# Comparing minibinder variants against a bacterial acetyltransferase

The target was a bacterial acetyltransferase.

Target sequence: MTFLHLRPGRGAVDQPDLVRIWRRAVDATHDFLAPADRDEIQAKLATDYLPAVTLTVAERAGAPVGFSGVAGDGLEMLFVDPDSRGSGVGTALLEQAITEQGVRRVEVNEQNPAATGFYLHRGFEIVGRSDTDADGRAYPLLRLRLRGSGPLA

Starting minibinder: SMWKKLKQHKMFLEQFAKLILDHNDTMTPKQRKKLIMVLEHQKKNYLKDGFDDKKIPDKFEELIKQLQ

This is the structural model for those sequences.
């Protein structure tokens, strides 16, 4: 058994590994995303998306295997390398984000029920829906909120 | 392509069936209603895509019944 280690992100030093993890995860779990949209998001990941969040990196045997990105009380990113799926990495990242970073909400693609199930299992519930993603693309989002996490909980 | 979209709808149904299997015993009526709305929205999208496979709408209805 290889121990899982969570650490703060190191900005530009981590970006190549995080972009690689993101693309591998998306290719495995987001078949509904058009290839051109994946390419566009990937091109902005290092310059726009990763710098806009507080990053936590999950490592196993000294290698990055997943990461989270938090802004305010929102979990903006949670990605796990497909080779590490089902080994507790996503759970560890989510639990750390909730307990240490105050995460209370997340958005998931409506077209990805596996991700919805992951968050429902961890105490989130569906509270809303948007017809488009944050950039206006026709990828509907479900808004989830941690159960019992009202503004002053 | 049209065949890619059909595969995506079938994959959605498979994943959603697993979600129900895993969580049905612990969901509140309120959560069940929200999941039914998700299924109805995706069924509407399937029909708007112009597909004629009657088995797919039946599968959406089967999952909706499991949540009711």
């Amino acid at each position: 058994m290889t121990f899982l280690h969570l650490r703060p992100g190191r900005g530009a030093v981590d970006q190549p590994d995080l972009v690689r993890i993101w693309r591998r995860a998306v290719d495995a779990t987001h078949d509904f995303l058009a290839p051109a949209d994946r390419d566009e998001i990937q091109a902005k990941l290092a310059t726009d998306y990763l710098p806009a969040v507080t990053l936590t990196v999950a490592e196993r045997a000294g290698a990055p295997v997943g990461f989270s990105g938090v802004a305010g009380d929102g979990l903006e990113m949670l990605f796990v390398d497909p080779d590490s799926r089902g080994s507790g990495v996503g759970t560890a990242l989510l639990e750390q984000a909730i307990t240490e970073q105050g995460v209370r909400r997340v958005e998931v693609n409506e077209q990805n029920p596996a991700a919805t199930g992951f968050y429902l299992h961890r105490g989130f519930e569906i509270v809303g829906r948007s017809d488009t993603d944050a950039d206006g693309r026709a990828y509907p989002l479900l808004r989830l909120r941690l159960r019992g996490s009202g503004p002053l909980a | 392509s049209m065949w890619k979209k059909l595969k995506q709808h079938k994959m959605f149904l498979e994943q959603f069936a697993k979600l129900i299997l895993d969580h049905n015993d612990t969901m509140t009526p309120k959560q069940r209603k929200k999941l039914i709305m998700v299924l109805e929205h995706q069924k509407k999208n399937y029909l708007k895509d112009g597909f004629d496979d009657k088995k797919i709408p039946d599968k959406f209805e089967e999952l909706i019944k499991q949540l009711q």

All structures and binding outcomes here were computed, and none was checked by experiment.

## 1. F12→L

F12→L replaced an aromatic ring on the binder's first helix with a smaller, branched side chain. The starting design could not be placed reliably on the target, so F12 had no assignable contacts. Due to this edit, the predicted interaction was undermined.

The variant had no dependable placement either, leaving no contacts to explain the difference. F12 stayed.

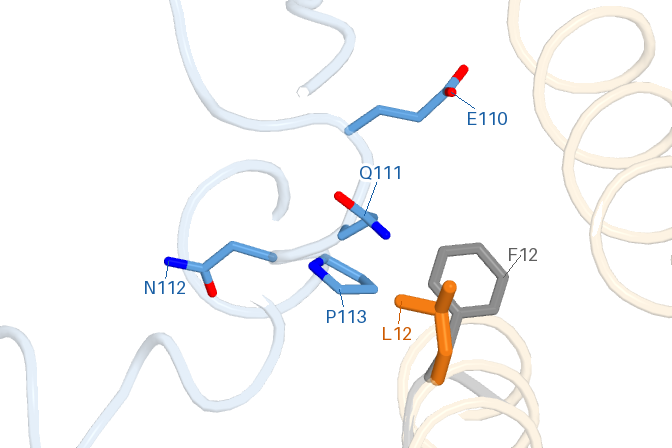
F12→L, with the old side chain in gray, the new one in orange, and target E110, Q111, N112 and P113 in blue. The close-ups each come from a single predicted structure, whose polar contacts are dashed; some don't hold up in repeat predictions, and the text doesn't count them.

## 2. L19→V

L19→V shortened a hydrophobic side chain on the first helix of the starting design, where the leucine's partners were likewise unknown. The edit appeared to improve predicted binding to the target and was carried forward.

The binder now settled into a defined position, with V19 against target P113 and G117. Proline and glycine make a compact stretch of helix surface, and the shorter valine may have let the binder lie closer to it.

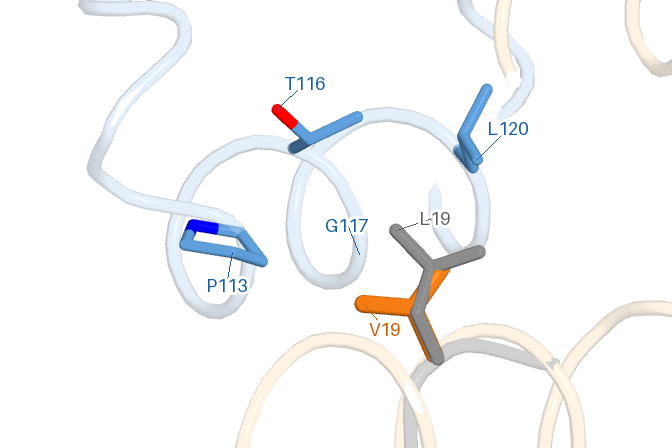
L19→V beside target P113, T116, G117 and L120.

## 3. H41→Y

H41→Y changed a histidine on the binder's second helix that lay against target R129 and hydrogen-bonded to it. Given this edit, the binder was expected to bind far worse than the best design so far.

The variant no longer had a reliable position on the target. Tyrosine can also form hydrogen bonds, but its hydroxyl sits much farther out than histidine's ring nitrogens, so it probably could not fit the same geometry. H41 was kept.

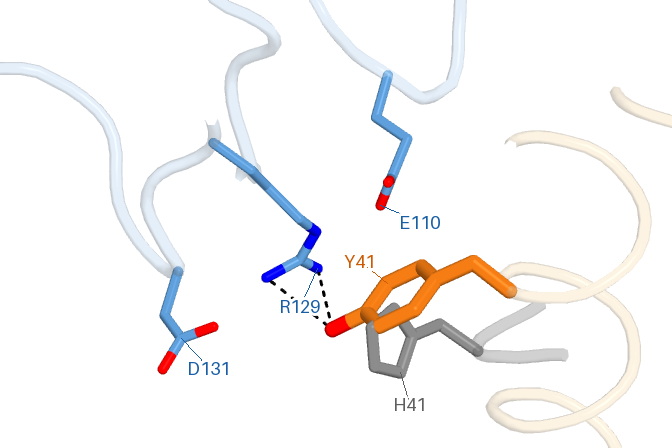
H41→Y with target E110, R129 and D131.

## 4. M11→R

M11→R put a positive charge on the binder's first helix, in place of a methionine that made no lasting contact with the target. Due to this edit, the modelled interaction was greatly reinforced, and R11 joined V19 in the best design so far.

R11 rested against target D31, formed a salt bridge with it, and hydrogen-bonded to the backbone of target Q111. Elsewhere, binder Q15 gained a hydrogen bond to the backbone of target A114, and binder M37 met target R129. Arginine's reach and charge likely let it anchor the helix to the target's loops, steadying the contacts around it.

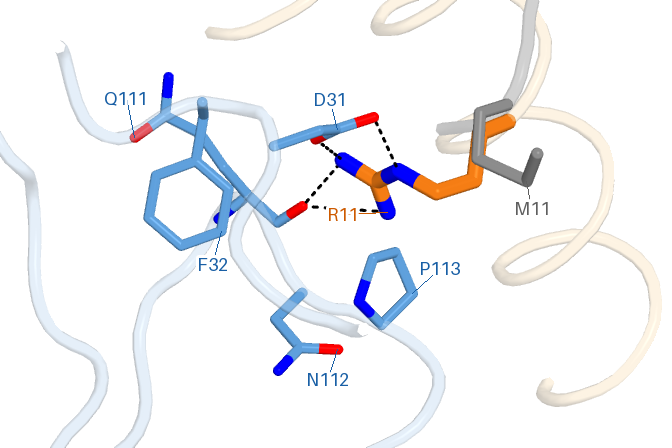
M11→R among target D31, F32, Q111, N112 and P113.

## 5. Q15→I

Q15→I replaced the glutamine on the binder's first helix that touched target P113 and A114 and hydrogen-bonded to the A114 backbone. In the prediction, the edit appeared to impair binding severely, so Q15 stayed.

No trustworthy arrangement of the complex emerged. Isoleucine's side chain cannot hydrogen-bond, and it branches right next to the backbone. Either the lost polar tip or the different shape could have unsettled the fit against the target helix.

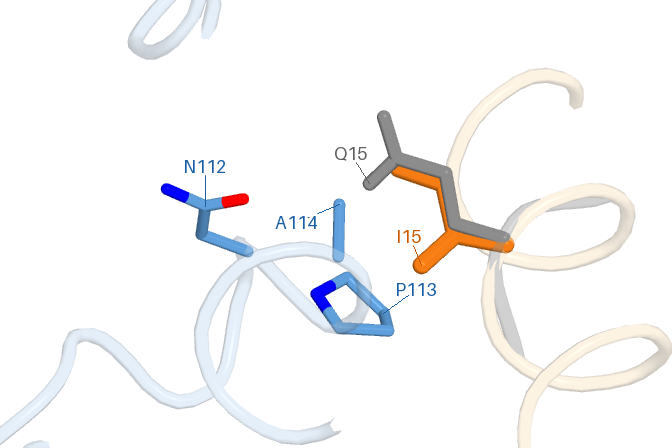
Q15→I near target N112, P113 and A114, with the variant laid onto the earlier design's pose.

## 6. R11→D

R11→D reversed the charge of the binder residue that paired with target D31 and reached the backbone of target Q111. With this edit, the binder was predicted to bind much worse than the best design so far.

Binder D11 now placed a negative charge close to target D31, and binder Q15 stopped resting on target A114. Trading a salt bridge for repulsion between carboxylates was the likely cause. R11 was retained.

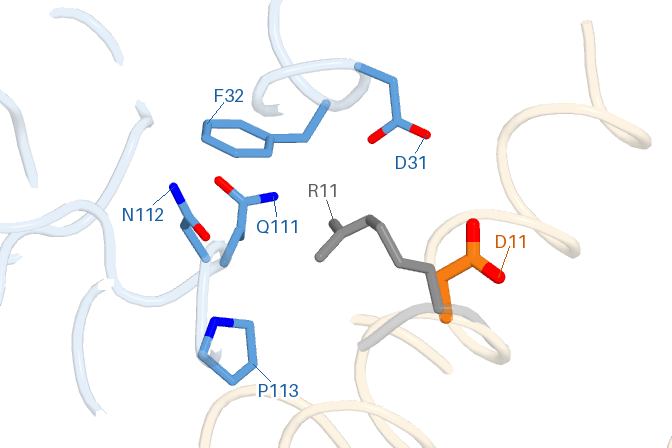
R11→D alongside target D31, F32, Q111, N112 and P113.

## 7. Q8→K

Q8→K added a positive charge about a turn before binder R11. The glutamine had hydrogen-bonded to the backbone of target D31 and leaned on target D31 and F32. Due to this edit, the computed interaction was badly undermined, and Q8 stayed.

K8 preserved those local contacts, but binder Q15 lost its hydrogen bond to target A114. A lysine near an aspartate may look attractive, yet no salt bridge appeared. One possibility is that the extra charge close to binder R11 shifted how the helix sat.

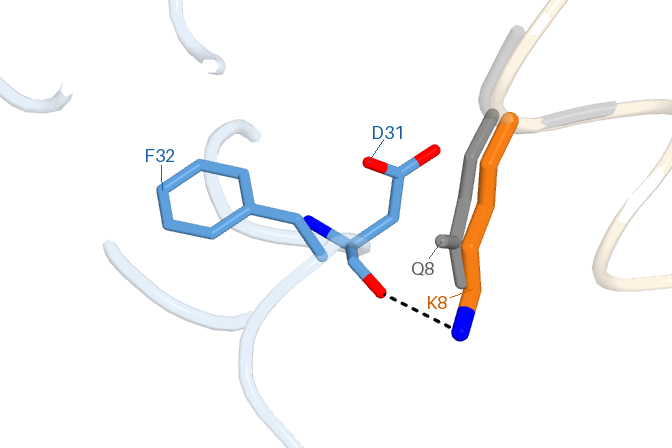
Q8→K next to target D31 and F32.

## 8. Q15→D

Q15→D put a shorter, acidic side chain where the binder's glutamine spanned target P113 and A114 and bonded to the latter's backbone. The edit appeared to impair modelled binding sharply and was not kept.

D15 reached only target P113. Binder R11 also lost its hydrogen bond to target Q111, and binder M37 came away from target R129. Taken with the isoleucine result, this suggested that the position needed glutamine's combination of length and a neutral polar tip.

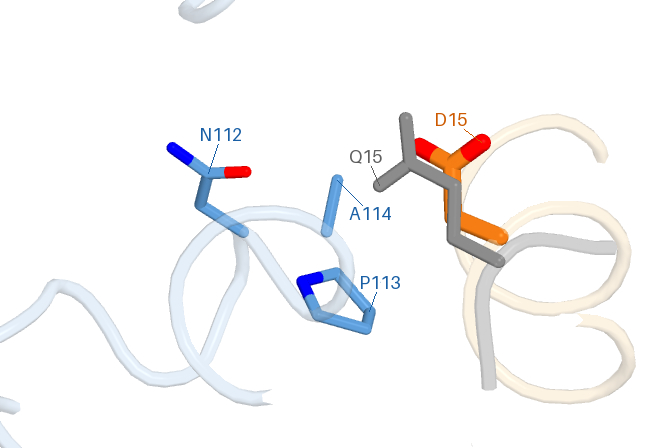
Q15→D facing target N112, P113 and A114.

## 9. R11→Q

R11→Q substituted a neutral polar side chain for the binder arginine that formed a salt bridge with target D31 and a hydrogen bond with target Q111. Given glutamine here, the binder was expected to bind far worse, so R11 remained.

Q11 only grazed target D31, and the hydrogen bond from binder Q15 to target A114 disappeared. Methionine, aspartate and glutamine had all fallen well short of arginine. Merely avoiding repulsion therefore seemed insufficient, and a long, positively charged side chain was probably what mattered.

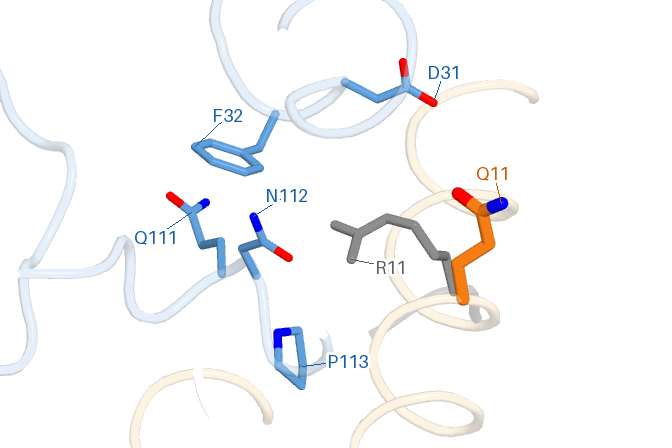
R11→Q with target D31, F32, Q111, N112 and P113.

## 10. Q8→R

Q8→R placed arginine where the binder's glutamine touched target D31 and F32 and hydrogen-bonded to the D31 backbone. Due to this edit, the predicted interaction was weakened, and Q8 was again retained.

R8 reproduced the glutamine's contacts, but its neighbours rearranged. Binder R11 switched its hydrogen bond from the backbone of target Q111 to that of target A28, while binder Q15 lost its bond to target A114. As with lysine, a longer, positive side chain here may have disturbed the helix farther along.

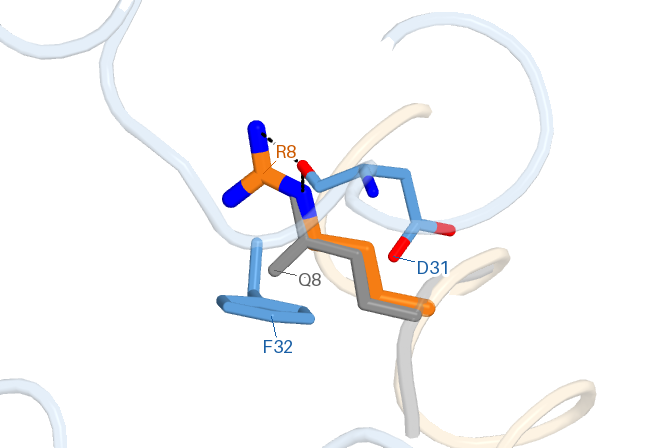
Q8→R beside target D31 and F32.

## 11. K34→I

K34→I exchanged a lysine on the binder's second helix, lying against target I126 and V127, for a branched hydrophobic residue. The edit appeared to improve computed binding and was carried forward with V19 and R11.

I34 sat on I126 and G128 of the target strand. Binder K30 now touched target V127 and hydrogen-bonded to its backbone, and binder Q31 met target I126. In exchange, binder M37 left target R129, and binder R11 lost its close packing with target D31 and its bond to target Q111, though the salt bridge survived. A compact nonpolar side chain probably suited this strand surface better and helped the second helix settle along it.

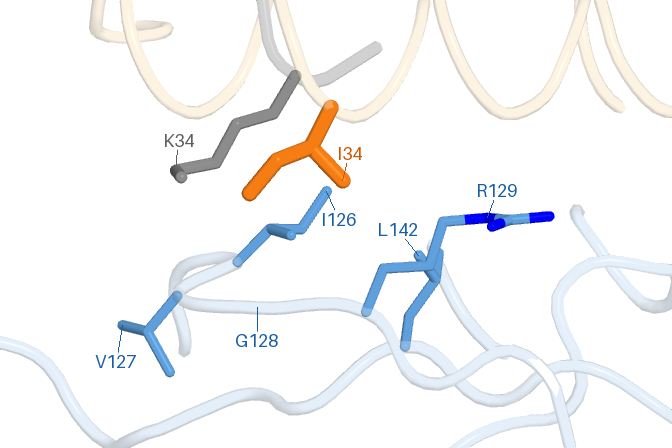
K34→I with target I126, V127, G128, R129 and L142.

## 12. L21→K

L21→K introduced a charge on the binder's first helix, replacing a leucine with no persistent target partner. Given this edit, the binder was predicted to bind about as well as the best design so far.

K21 did not engage the target either, so the position presumably lay outside the binding face. The edit was not carried forward.

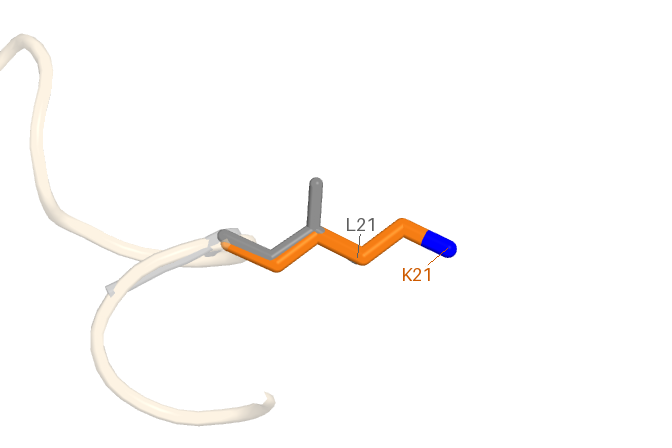
L21→K, with no target residue close enough to be drawn.

## 13. K30→Y

K30→Y put an aromatic ring on the binder's second helix, where the lysine contacted target V127 and hydrogen-bonded to its backbone. The modelled interaction was essentially undisturbed by the edit, and K30 stayed.

Y30 made the same kinds of contact with target V127, while binder I34 traded target G128 for R129. Such different side chains doing similarly suggested a tolerant position that did not depend on charge.

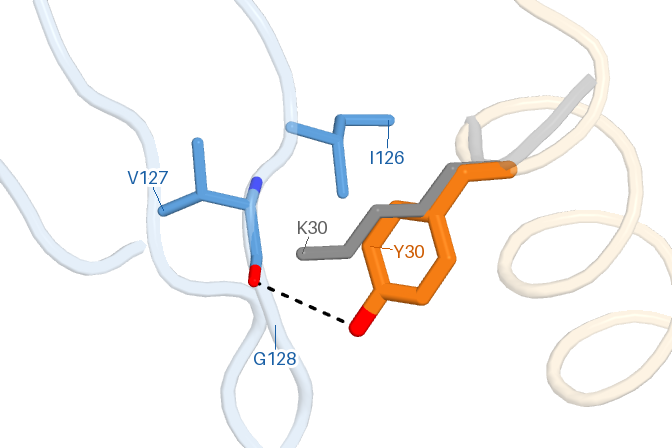
K30→Y near target I126, V127 and G128.

## 14. F16→Y

F16→Y added a hydroxyl to a ring on the binder's first helix that rested on target P113. The edit appeared to impair predicted binding, so F16 was kept.

Y16 still touched target P113 and gained a hydrogen bond to the backbone of target E110. However, binder Q15 lost contact with target A114, binder V19 left target P113, and binder H41 lost its hydrogen bond to target R129. Accommodating the hydroxyl likely displaced the surrounding interface, costing more than the new bond returned.

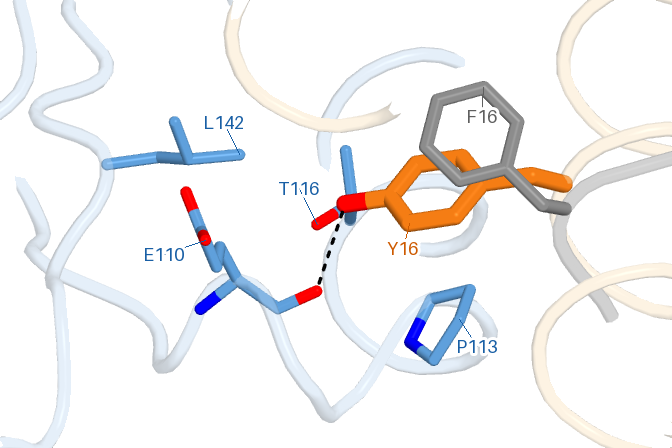
F16→Y among target E110, P113, T116 and L142.

## 15. K30→M

K30→M swapped the binder lysine that touched target V127 and bonded to its backbone for an uncharged residue of similar length. With this edit, the binder was expected to bind much as before.

M30 stayed against target V127 without the hydrogen bond. That bond was apparently dispensable, and simple contact with the strand, which lysine, tyrosine and methionine all supplied, may have been enough. The best design so far kept K30.

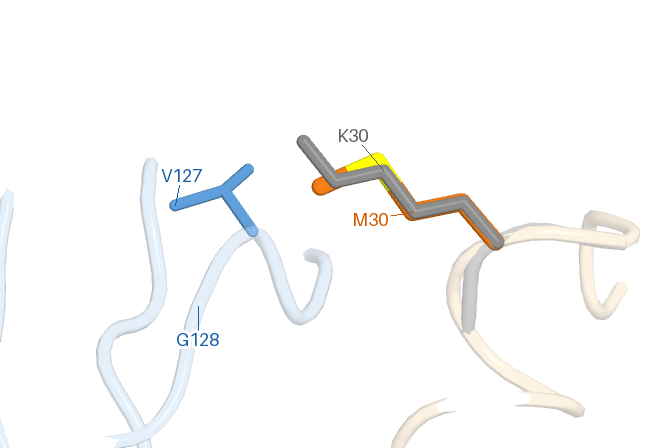
K30→M next to target V127 and G128.

## 16. Q8→I

Q8→I made binder position 8 hydrophobic. In the best design so far, the glutamine lay against target D31 and hydrogen-bonded to its backbone. The edit left the computed interaction largely undisturbed and was not adopted.

I8 gave up the hydrogen bond but touched target F32 as well as D31, so nonpolar contact with the ring may have compensated. This fitted the idea that positive charge had been the trouble with lysine and arginine, although those were tried before K34→I was included.

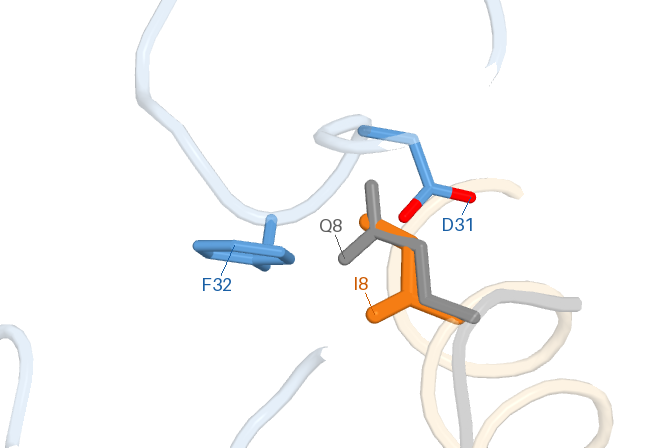
Q8→I facing target D31 and F32.

## 17. I34→L

I34→L moved the branch point of the binder side chain that covered target I126 and G128. The edit appeared to have no real effect on predicted binding, and I34 stayed.

L34 retained those partners and added target V127, while binder M37 regained target R129. The broader contact brought no clear benefit. Since the two isomers did comparably and isoleucine had beaten lysine, hydrophobic character probably mattered more here than exact shape.

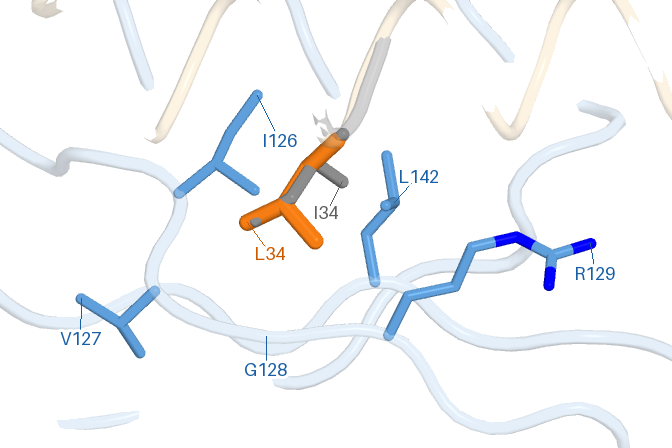
I34→L alongside target I126, V127, G128, R129 and L142.

## 18. V38→Y

V38→Y put a large aromatic residue on the binder's second helix, where valine nestled against target E110 and L142. Given this edit, the binder was predicted to bind far worse than the best design so far.

The variant could not be placed on the target with any certainty. Most likely the space that held valine was too small for tyrosine, although there were no reliable contacts to confirm a clash. V38 was kept.

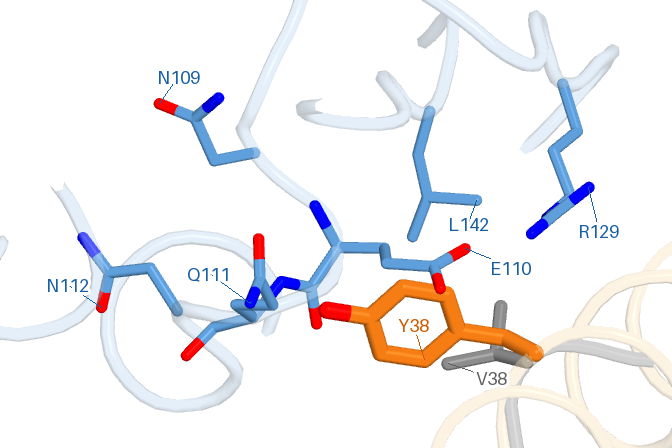
V38→Y near target N109, E110, Q111, N112, R129 and L142, with the variant superimposed on the earlier design's pose.

## The best design and what the target favored

The best design overall carried M11→R + L19→V + K34→I. It had a confidently modelled interface and was predicted to bind far better than the starting design.

Final sequence: SMWKKLKQHKRFLEQFAKVILDHNDTMTPKQRKILIMVLEHQKKNYLKDGFDDKKIPDKFEELIKQLQ

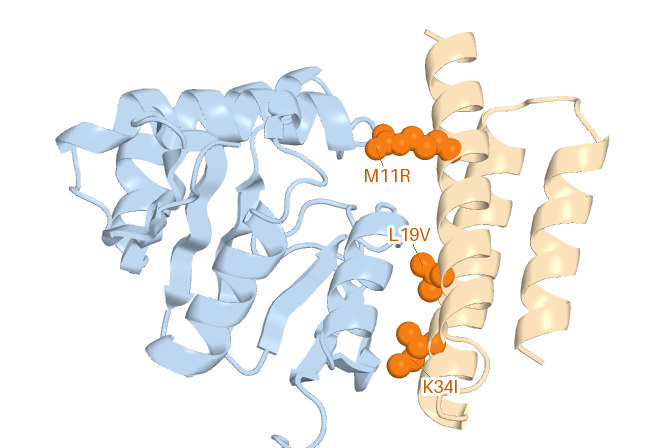
The whole final complex, with the target in pale blue, the binder in pale orange, and the side chains changed by M11→R + L19→V + K34→I as orange spheres.

On the binder's first helix, the predictions favored arginine at position 11, which in the final design paired with target D31 and hydrogen-bonded to the backbone of target A28. Around target P113, they favored phenylalanine at binder positions 12 and 16, a long, neutral glutamine at 15, and a small valine at 19. Binder H23 extended this face to target L120 and H121 but was never varied.

On the second helix, they favored a branched hydrophobic residue at position 34 against target I126, a compact valine at 38 against target E110 and L142, and histidine at 41, hydrogen-bonding to target E110 and R129. Binder Q31 and L35 also touched target I126, and binder Q42 bonded to target E110, though no alternatives were tried there.

The binder tolerated isoleucine at position 8, lysine at 21, and tyrosine or methionine at 30. The predictions argued against a positive charge at 8, losing the positive charge at 11, shorter side chains at 15, and tyrosine at 16, 38 or 41.